# Tracing antibody edits against a VapB-type antitoxin

The target was a VapB-type antitoxin from Sulfolobaceae: MEPLKVKLSSGKEIVIDENVITVLNKYARTLLTLEGVAKEINLSGWEEAYDLIKSVPSWVLWTPLEMQKRSG

The starting antibody Fv, with heavy (HC) and light (LC) chains each numbered sequentially, was: VH: EVQLVESGGGLVQPGGSLRLSCAASGFTLIGSQMHWVRQAPGKGLEWVASIFVDDGYTSYADSVKGRFTISADTSKNTAYLQMNSLRAEDTAVYYCARFYKDFDVSPHGHKANYYWGQGTLVTVSS VL: DIQMTQSPSSLSASVGDRVTITCRASQSIYDHLAWYQQKPGKAPKLLIYSASTLQSGVPSRFSGSRSGTDFTLTISSLQPEDFATYYCQQLNFESIPWTFGQGTKVEIK

In silico complex, binder last:
């Protein structure tokens, strides 16, 4: 699967690599907080994490990385 | 108003099978993560299996892999645990639990709801 | 597999005491930890999720914290209704099995 890039409202671009997908999967499927997302992928805070969540397609949040690798 | 009711427990011989049901009322299983957690008499809690109802993604404890199958039927609003090749160490009260979250614009990012049923006893004995 | 080492296995305390229960994860689980209360004959009840977030309807005397792989549940002023067994559970999605600690029985007296 080719890496996705998203542009945040700040103009900042984020590459949706395996680490980011893993963290976003955790946010969607566990009780990980937006503050936690920001810490795990070095965003400035929960607001930037929320901006990222809004910017990605839903499959990035919900499709586990193992299933993405298997189908790719 | 929200209820999870487990059923299907009972006495079974080693090597036997049982199917547990977890009937939900007061909410729909859609959007839920369902869990089975067991507790042997006088012992602590042990996670057994989970399913994300909407996409069918399942996970199992090593102690039950290959023997137990979790499933959900949204048309009946019920989750299931099929237990095969039962062993004495599977004797426990089996709880179903529902995890559901609403997404929220806040530092937490969600509001979580976690409900447990009353449990159903499974006894595996000769 | 991630081991959750919970301590103490039991404790006795008086009403009004500050009670602290700890869980240590054998490797990083970030904040993916929940605390449960279970009273005899009852199903477990969620108290804390994401290490420090209080579940709705849970009294404010309960709190959770994290330092690295060490997690703490604190009851700031023990009440008679807090007699129960407490469990931690790691819930890091990437780290199945989602194991529980062995439990801590809190006895009041």

All structures and outcomes here were predicted by computer, with each design judged at its binding interface, and none was measured.

## Mutant 1

HC Y57->V / LC Y49->R scored below the starting design and was dropped. HC Y57 had rested against target P64, and LC Y49, a framework residue, against target L31. The mutant could not be placed reliably on the target, so the loss of aromatic packing was only a plausible explanation.

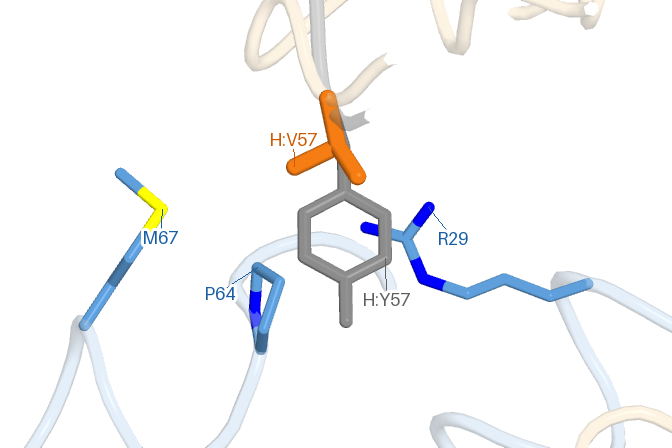
HC Y57->V is shown with target R29, P64 and M67, with the old side chain gray, the new one orange and target residues blue. Each close-up shows one of several predicted models, with close polar atoms joined by dashes; only those that persist from model to model count as bonds in the text.

## Mutant 2

HC A112->L / LC L91->D gave a large predicted gain and became the best design so far. In CDR-H3, alanine had only grazed target L31, whereas the longer leucine packed against it. LC position 91 stayed in faint contact with target T30 and now also brushed L31. HC K101 gained contacts with target L31 and L32, while HC H110 lost its hold on L31. Better burial of that hydrophobic target residue may have helped, but neither edit was tested alone.

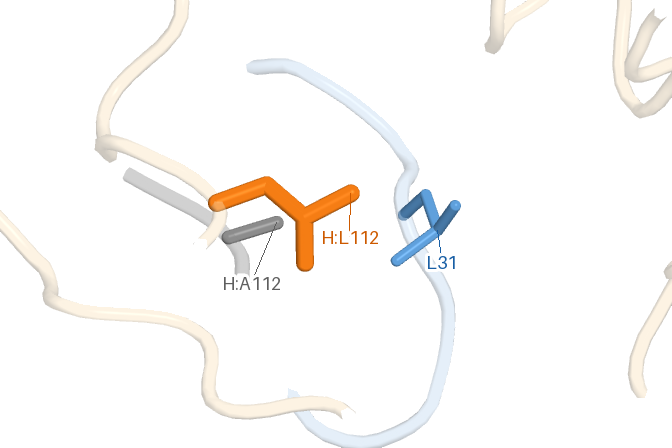
HC A112->L is shown with target L31.

## Mutant 3

LC E94->R was predicted to be strongly deleterious and was discarded. The CDR-L3 glutamate had lain against target T22 and K26, forming a salt bridge with the lysine. No dependable model of the new complex emerged, but a positive side chain beside target K26 probably turned attraction into repulsion.

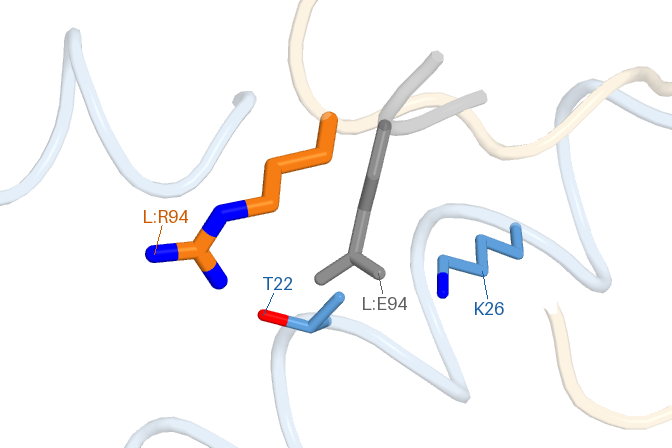
LC E94->R is shown with target T22 and K26.

## Mutant 4

LC N92->D scored level with the best design so far and was not kept. Its hydrogen bond to target K26 became a salt bridge, but LC E94 lost its own bridge to that lysine. The target seemed simply to have exchanged one acidic partner for another.

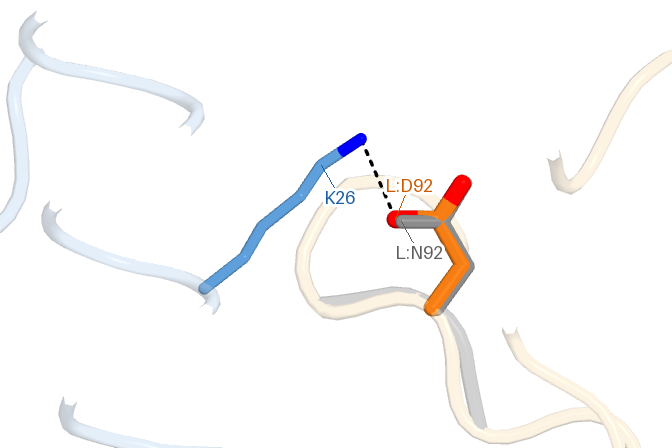
LC N92->D is shown with target K26.

## Mutant 5

HC F52->L / LC D31->I brought a large predicted loss and was rejected. HC F52, in CDR-H2, had packed against target R29 and W62, while LC D31, in CDR-L1, had formed a salt bridge with target K39. The new binding geometry was uncertain, and losing either the flat ring or the charge pair could have been responsible.

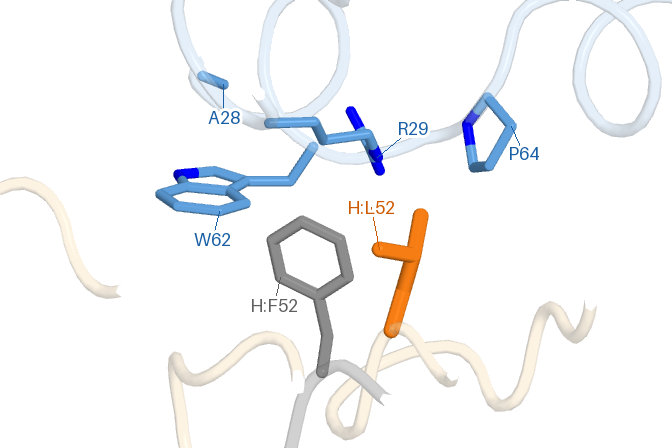
HC F52->L is shown with target A28, R29, W62 and P64.

## Mutant 6

LC F93->H scored far below the best design so far and was set aside. Phenylalanine had spanned target N25, R29 and T30, whereas histidine leaned on K26 instead. A hydrogen bond from LC S50 to the target L31 backbone also disappeared. The smaller, more polar ring apparently could not cover the same patch.

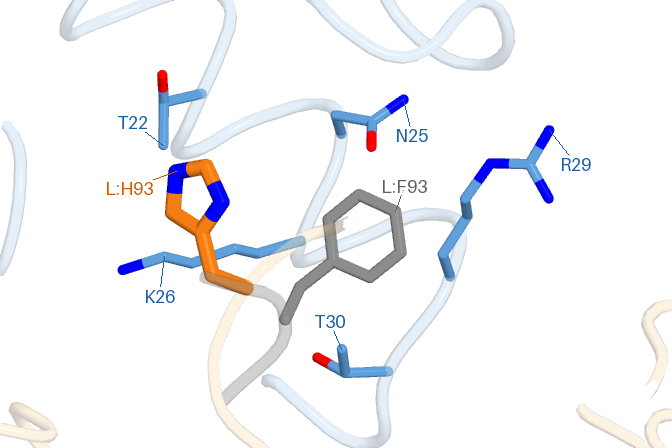
LC F93->H is shown with target T22, N25, K26, R29 and T30.

## Mutant 7

HC V105->S / LC F93->K was predicted to be highly deleterious and went no further. HC V105 had sat against the aromatic target residues W46 and Y50, and LC F93 against target N25, R29 and T30. Both edits put polar groups where nonpolar ones had packed, a likely cost, although the model was too uncertain to show new contacts.

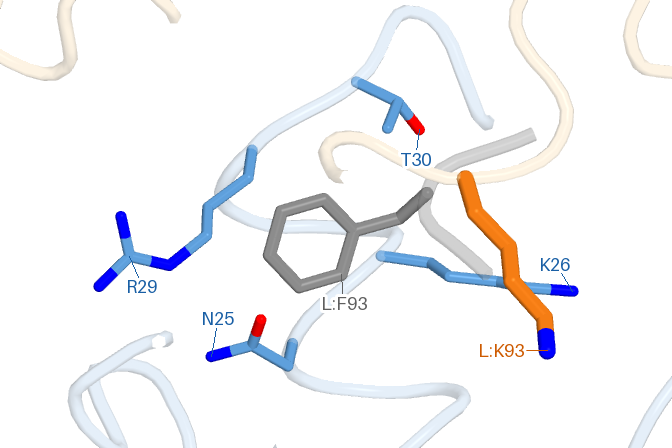
LC F93->K is shown with target N25, K26, R29 and T30.

## Mutant 8

With HC F103->Y / HC L112->W, the predicted loss was large, and neither edit was retained. HC F103 had contacted target Y27 and W62, and HC L112 had covered target L31. An added hydroxyl or a bulky indole may have crowded these sites, but there was no trustworthy structure in which to check.

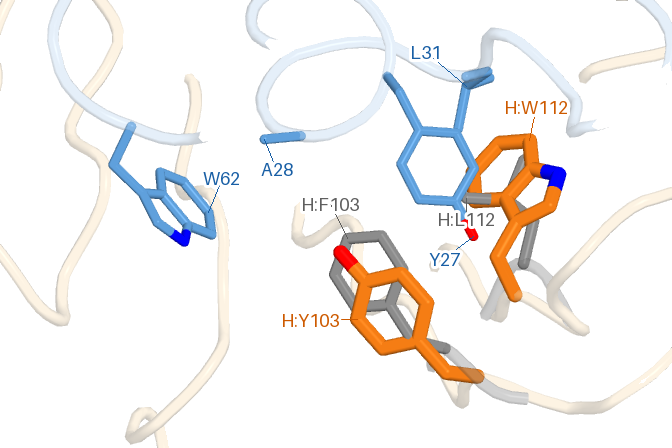
HC F103->Y / HC L112->W is shown with target Y27, A28, L31 and W62.

## Mutant 9

HC P107->H / LC H32->Q scored below the best design so far and was dropped. The proline had packed against target E35 and W46 and made a backbone hydrogen bond with E35. Histidine found no stable contact, and neighboring HC H108 lost target T33 and L34, suggesting that proline's rigidity had helped shape the loop. LC Q32 still touched target L32 but hydrogen-bonded to T30 in place of E40. The effects of the two edits could not be separated.

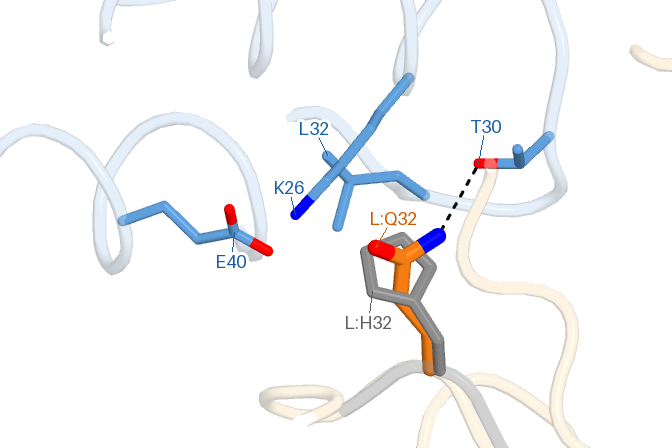
LC H32->Q is shown with target K26, T30, L32 and E40.

## Mutant 10

HC F52->S / LC H32->E produced a large predicted loss and was discarded. Serine hydrogen-bonded to target R29 but gave up the ring's packing against R29 and W62, and HC Y57 also left that arginine. LC E32 stayed against target K26 and bonded to T30, losing L32 and E40. The new polar contacts apparently did not repay what was removed.

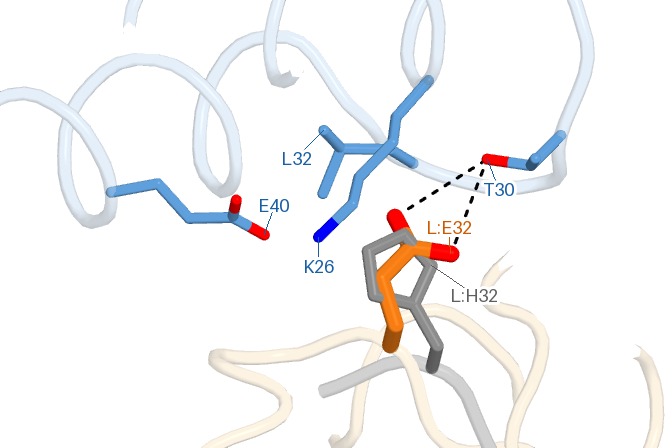
LC H32->E is shown with target K26, T30, L32 and E40.

## Mutant 11

HC V105->G / LC H32->D scored far below the best design so far and was rejected. Glycine removed the side chain that had met target W46 and Y50, while aspartate put a negative charge where histidine had bonded to target E40. Either could have hurt, and the prediction did not settle on a convincing complex.

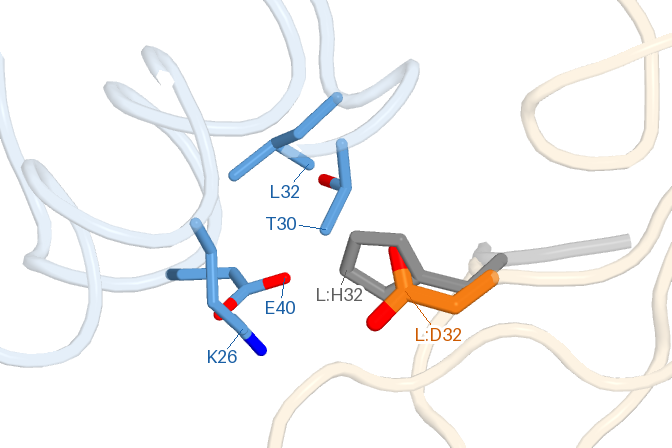
LC H32->D is shown with target K26, T30, L32 and E40.

## Mutant 12

HC F103->L / LC F93->S was predicted to be strongly deleterious and was not kept. It took one aromatic ring away from target Y27 and W62 and another from target N25, R29 and T30. The smaller replacements could not be positioned with confidence, but probably offered too little packing surface at one or both sites.

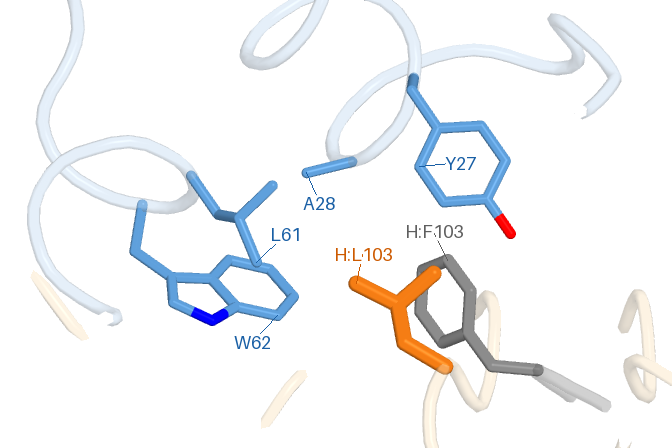
HC F103->L is shown with target Y27, A28, L61 and W62.

## Mutant 13

HC H110->F was predicted to be beneficial and joined the best design so far. Histidine had packed only against target T33, whereas phenylalanine also reached Y27, L31 and L32. HC K101 and LC S50 each lost a hydrogen bond to the target backbone, so broader nonpolar contact with this leucine-bearing loop seemed to outweigh those bonds.

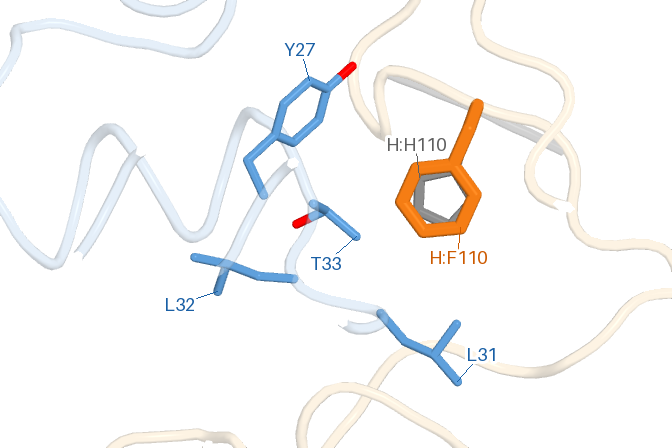
HC H110->F is shown with target Y27, L31, L32 and T33.

## Mutant 14

LC D31->E / LC P97->R was predicted to be neutral and was left out. LC E31 touched target K39 without keeping the salt bridge, and LC position 97 made no lasting target contact before or after. Nearby, LC I96 replaced LC F93 against target R29. The contacts did not make clear why these shifts evened out.

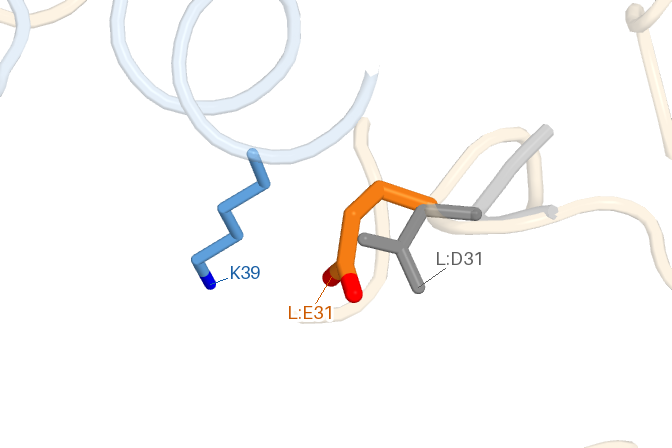
LC D31->E is shown with target K39.

## Mutant 15

HC F52->D / HC F110->V led to a large predicted loss, so both phenylalanines stayed. HC F52 had lain against target R29, and HC F110 across target Y27, L31, L32 and T33. Aspartate could in principle pair with the arginine, but no reliable structure supported that. Lost ring packing was a reasonable guess at the cause.

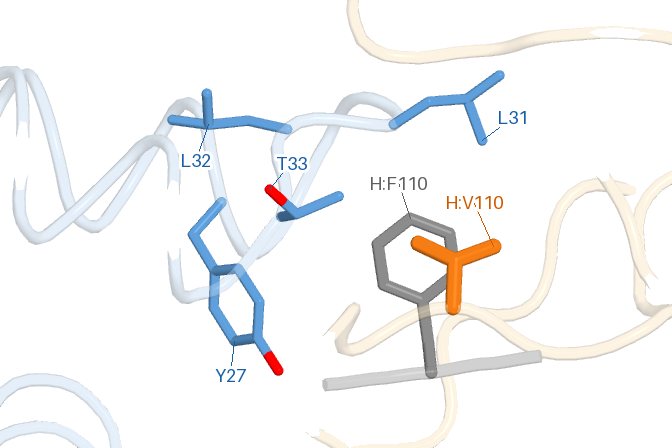
HC F110->V is shown with target Y27, L31, L32 and T33.

## Mutant 16

LC N92->D / LC E94->V scored about the same as the best design so far and was not adopted. Valine still touched target K26 but gave up the salt bridge and the contact with T22, while LC D92 formed a bridge to K26. As in mutant 4, one acidic partner for this lysine seemed about as good as the other.

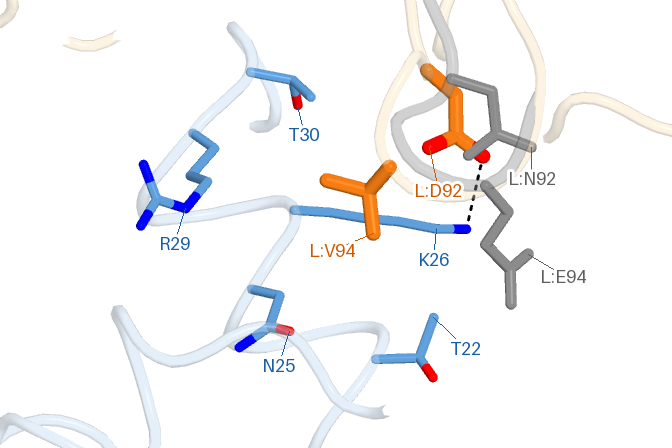
LC N92->D / LC E94->V is shown with target T22, N25, K26, R29 and T30.

## Mutant 17

LC D31->E alone left the prediction essentially unchanged and was not carried forward. The longer acid abandoned target K39 and lay against L32 and the like-charged E40. A new hydrogen bond from HC Y57 to target E66 may have compensated, or the original salt bridge may have contributed little.

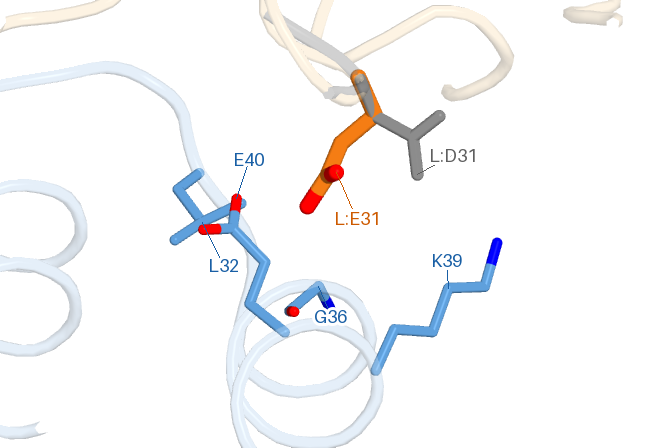
LC D31->E is shown with target L32, G36, K39 and E40.

## Mutant 18

LC H32->V / LC N92->D gave a predicted gain, and both edits were kept. Valine gave up histidine's contacts with target K26 and E40 and packed against T30 and L32. LC D92 held target K26 through a salt bridge and a backbone hydrogen bond, and LC Y30 also met that lysine, although HC F110 lost target L32. Because LC N92->D had been neutral earlier, the valine or the combination was the likelier source of the gain.

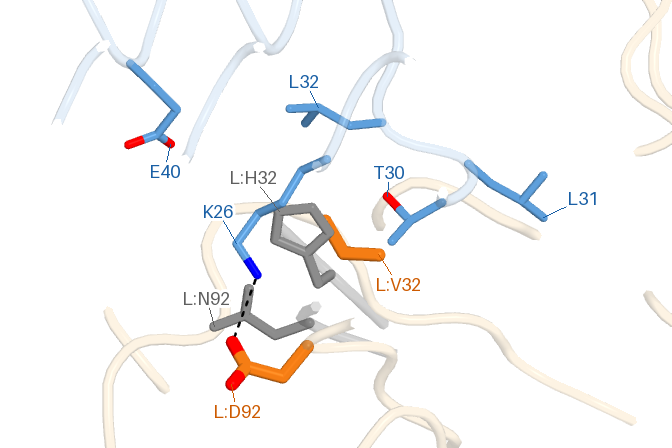
LC H32->V / LC N92->D is shown with target K26, T30, L31, L32 and E40.

## The resulting design and what the target favored

The best design overall carried HC H110->F / HC A112->L / LC H32->V / LC L91->D / LC N92->D. It scored far above the start, and its interface was modelled with confidence.

Its sequence was: VH: EVQLVESGGGLVQPGGSLRLSCAASGFTLIGSQMHWVRQAPGKGLEWVASIFVDDGYTSYADSVKGRFTISADTSKNTAYLQMNSLRAEDTAVYYCARFYKDFDVSPHGFKLNYYWGQGTLVTVSS VL: DIQMTQSPSSLSASVGDRVTITCRASQSIYDVLAWYQQKPGKAPKLLIYSASTLQSGVPSRFSGSRSGTDFTLTISSLQPEDFATYYCQQDDFESIPWTFGQGTKVEIK

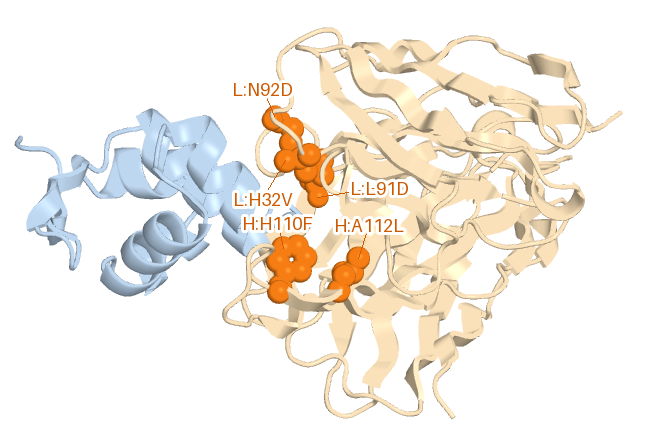
The whole final complex is shown with the target pale blue, the binder pale orange and the side chains that differ from the start as orange spheres.

The predictions favored nonpolar cover for the target loop from T30 to T33, supplied by phenylalanine at HC 110, leucine at HC 112 and valine at LC 32, alongside HC F99 and LC Y49. Of those three edits, only HC H110->F was tested alone. The favored designs also kept aromatic rings at HC 52 and LC 93 against target R29, phenylalanine at HC 103 against target Y27 and W62, and valine at HC 105 against target W46 and Y50.

Polar contacts framed this packing. HC K101 bonded to the target backbone, HC P107 and HC H108 paired their backbones with target E35 and L34, and HC D55 formed a salt bridge with target R29. Target K26 appeared to suit an acid at either LC 92 or LC 94.

The predictions argued most directly against arginine at LC 94 and histidine at LC 93. Paired edits also suggested avoiding smaller or more polar residues at the hydrophobic anchors, extra bulk at HC 103 and HC 112, replacement of HC P107, and acids at LC 32.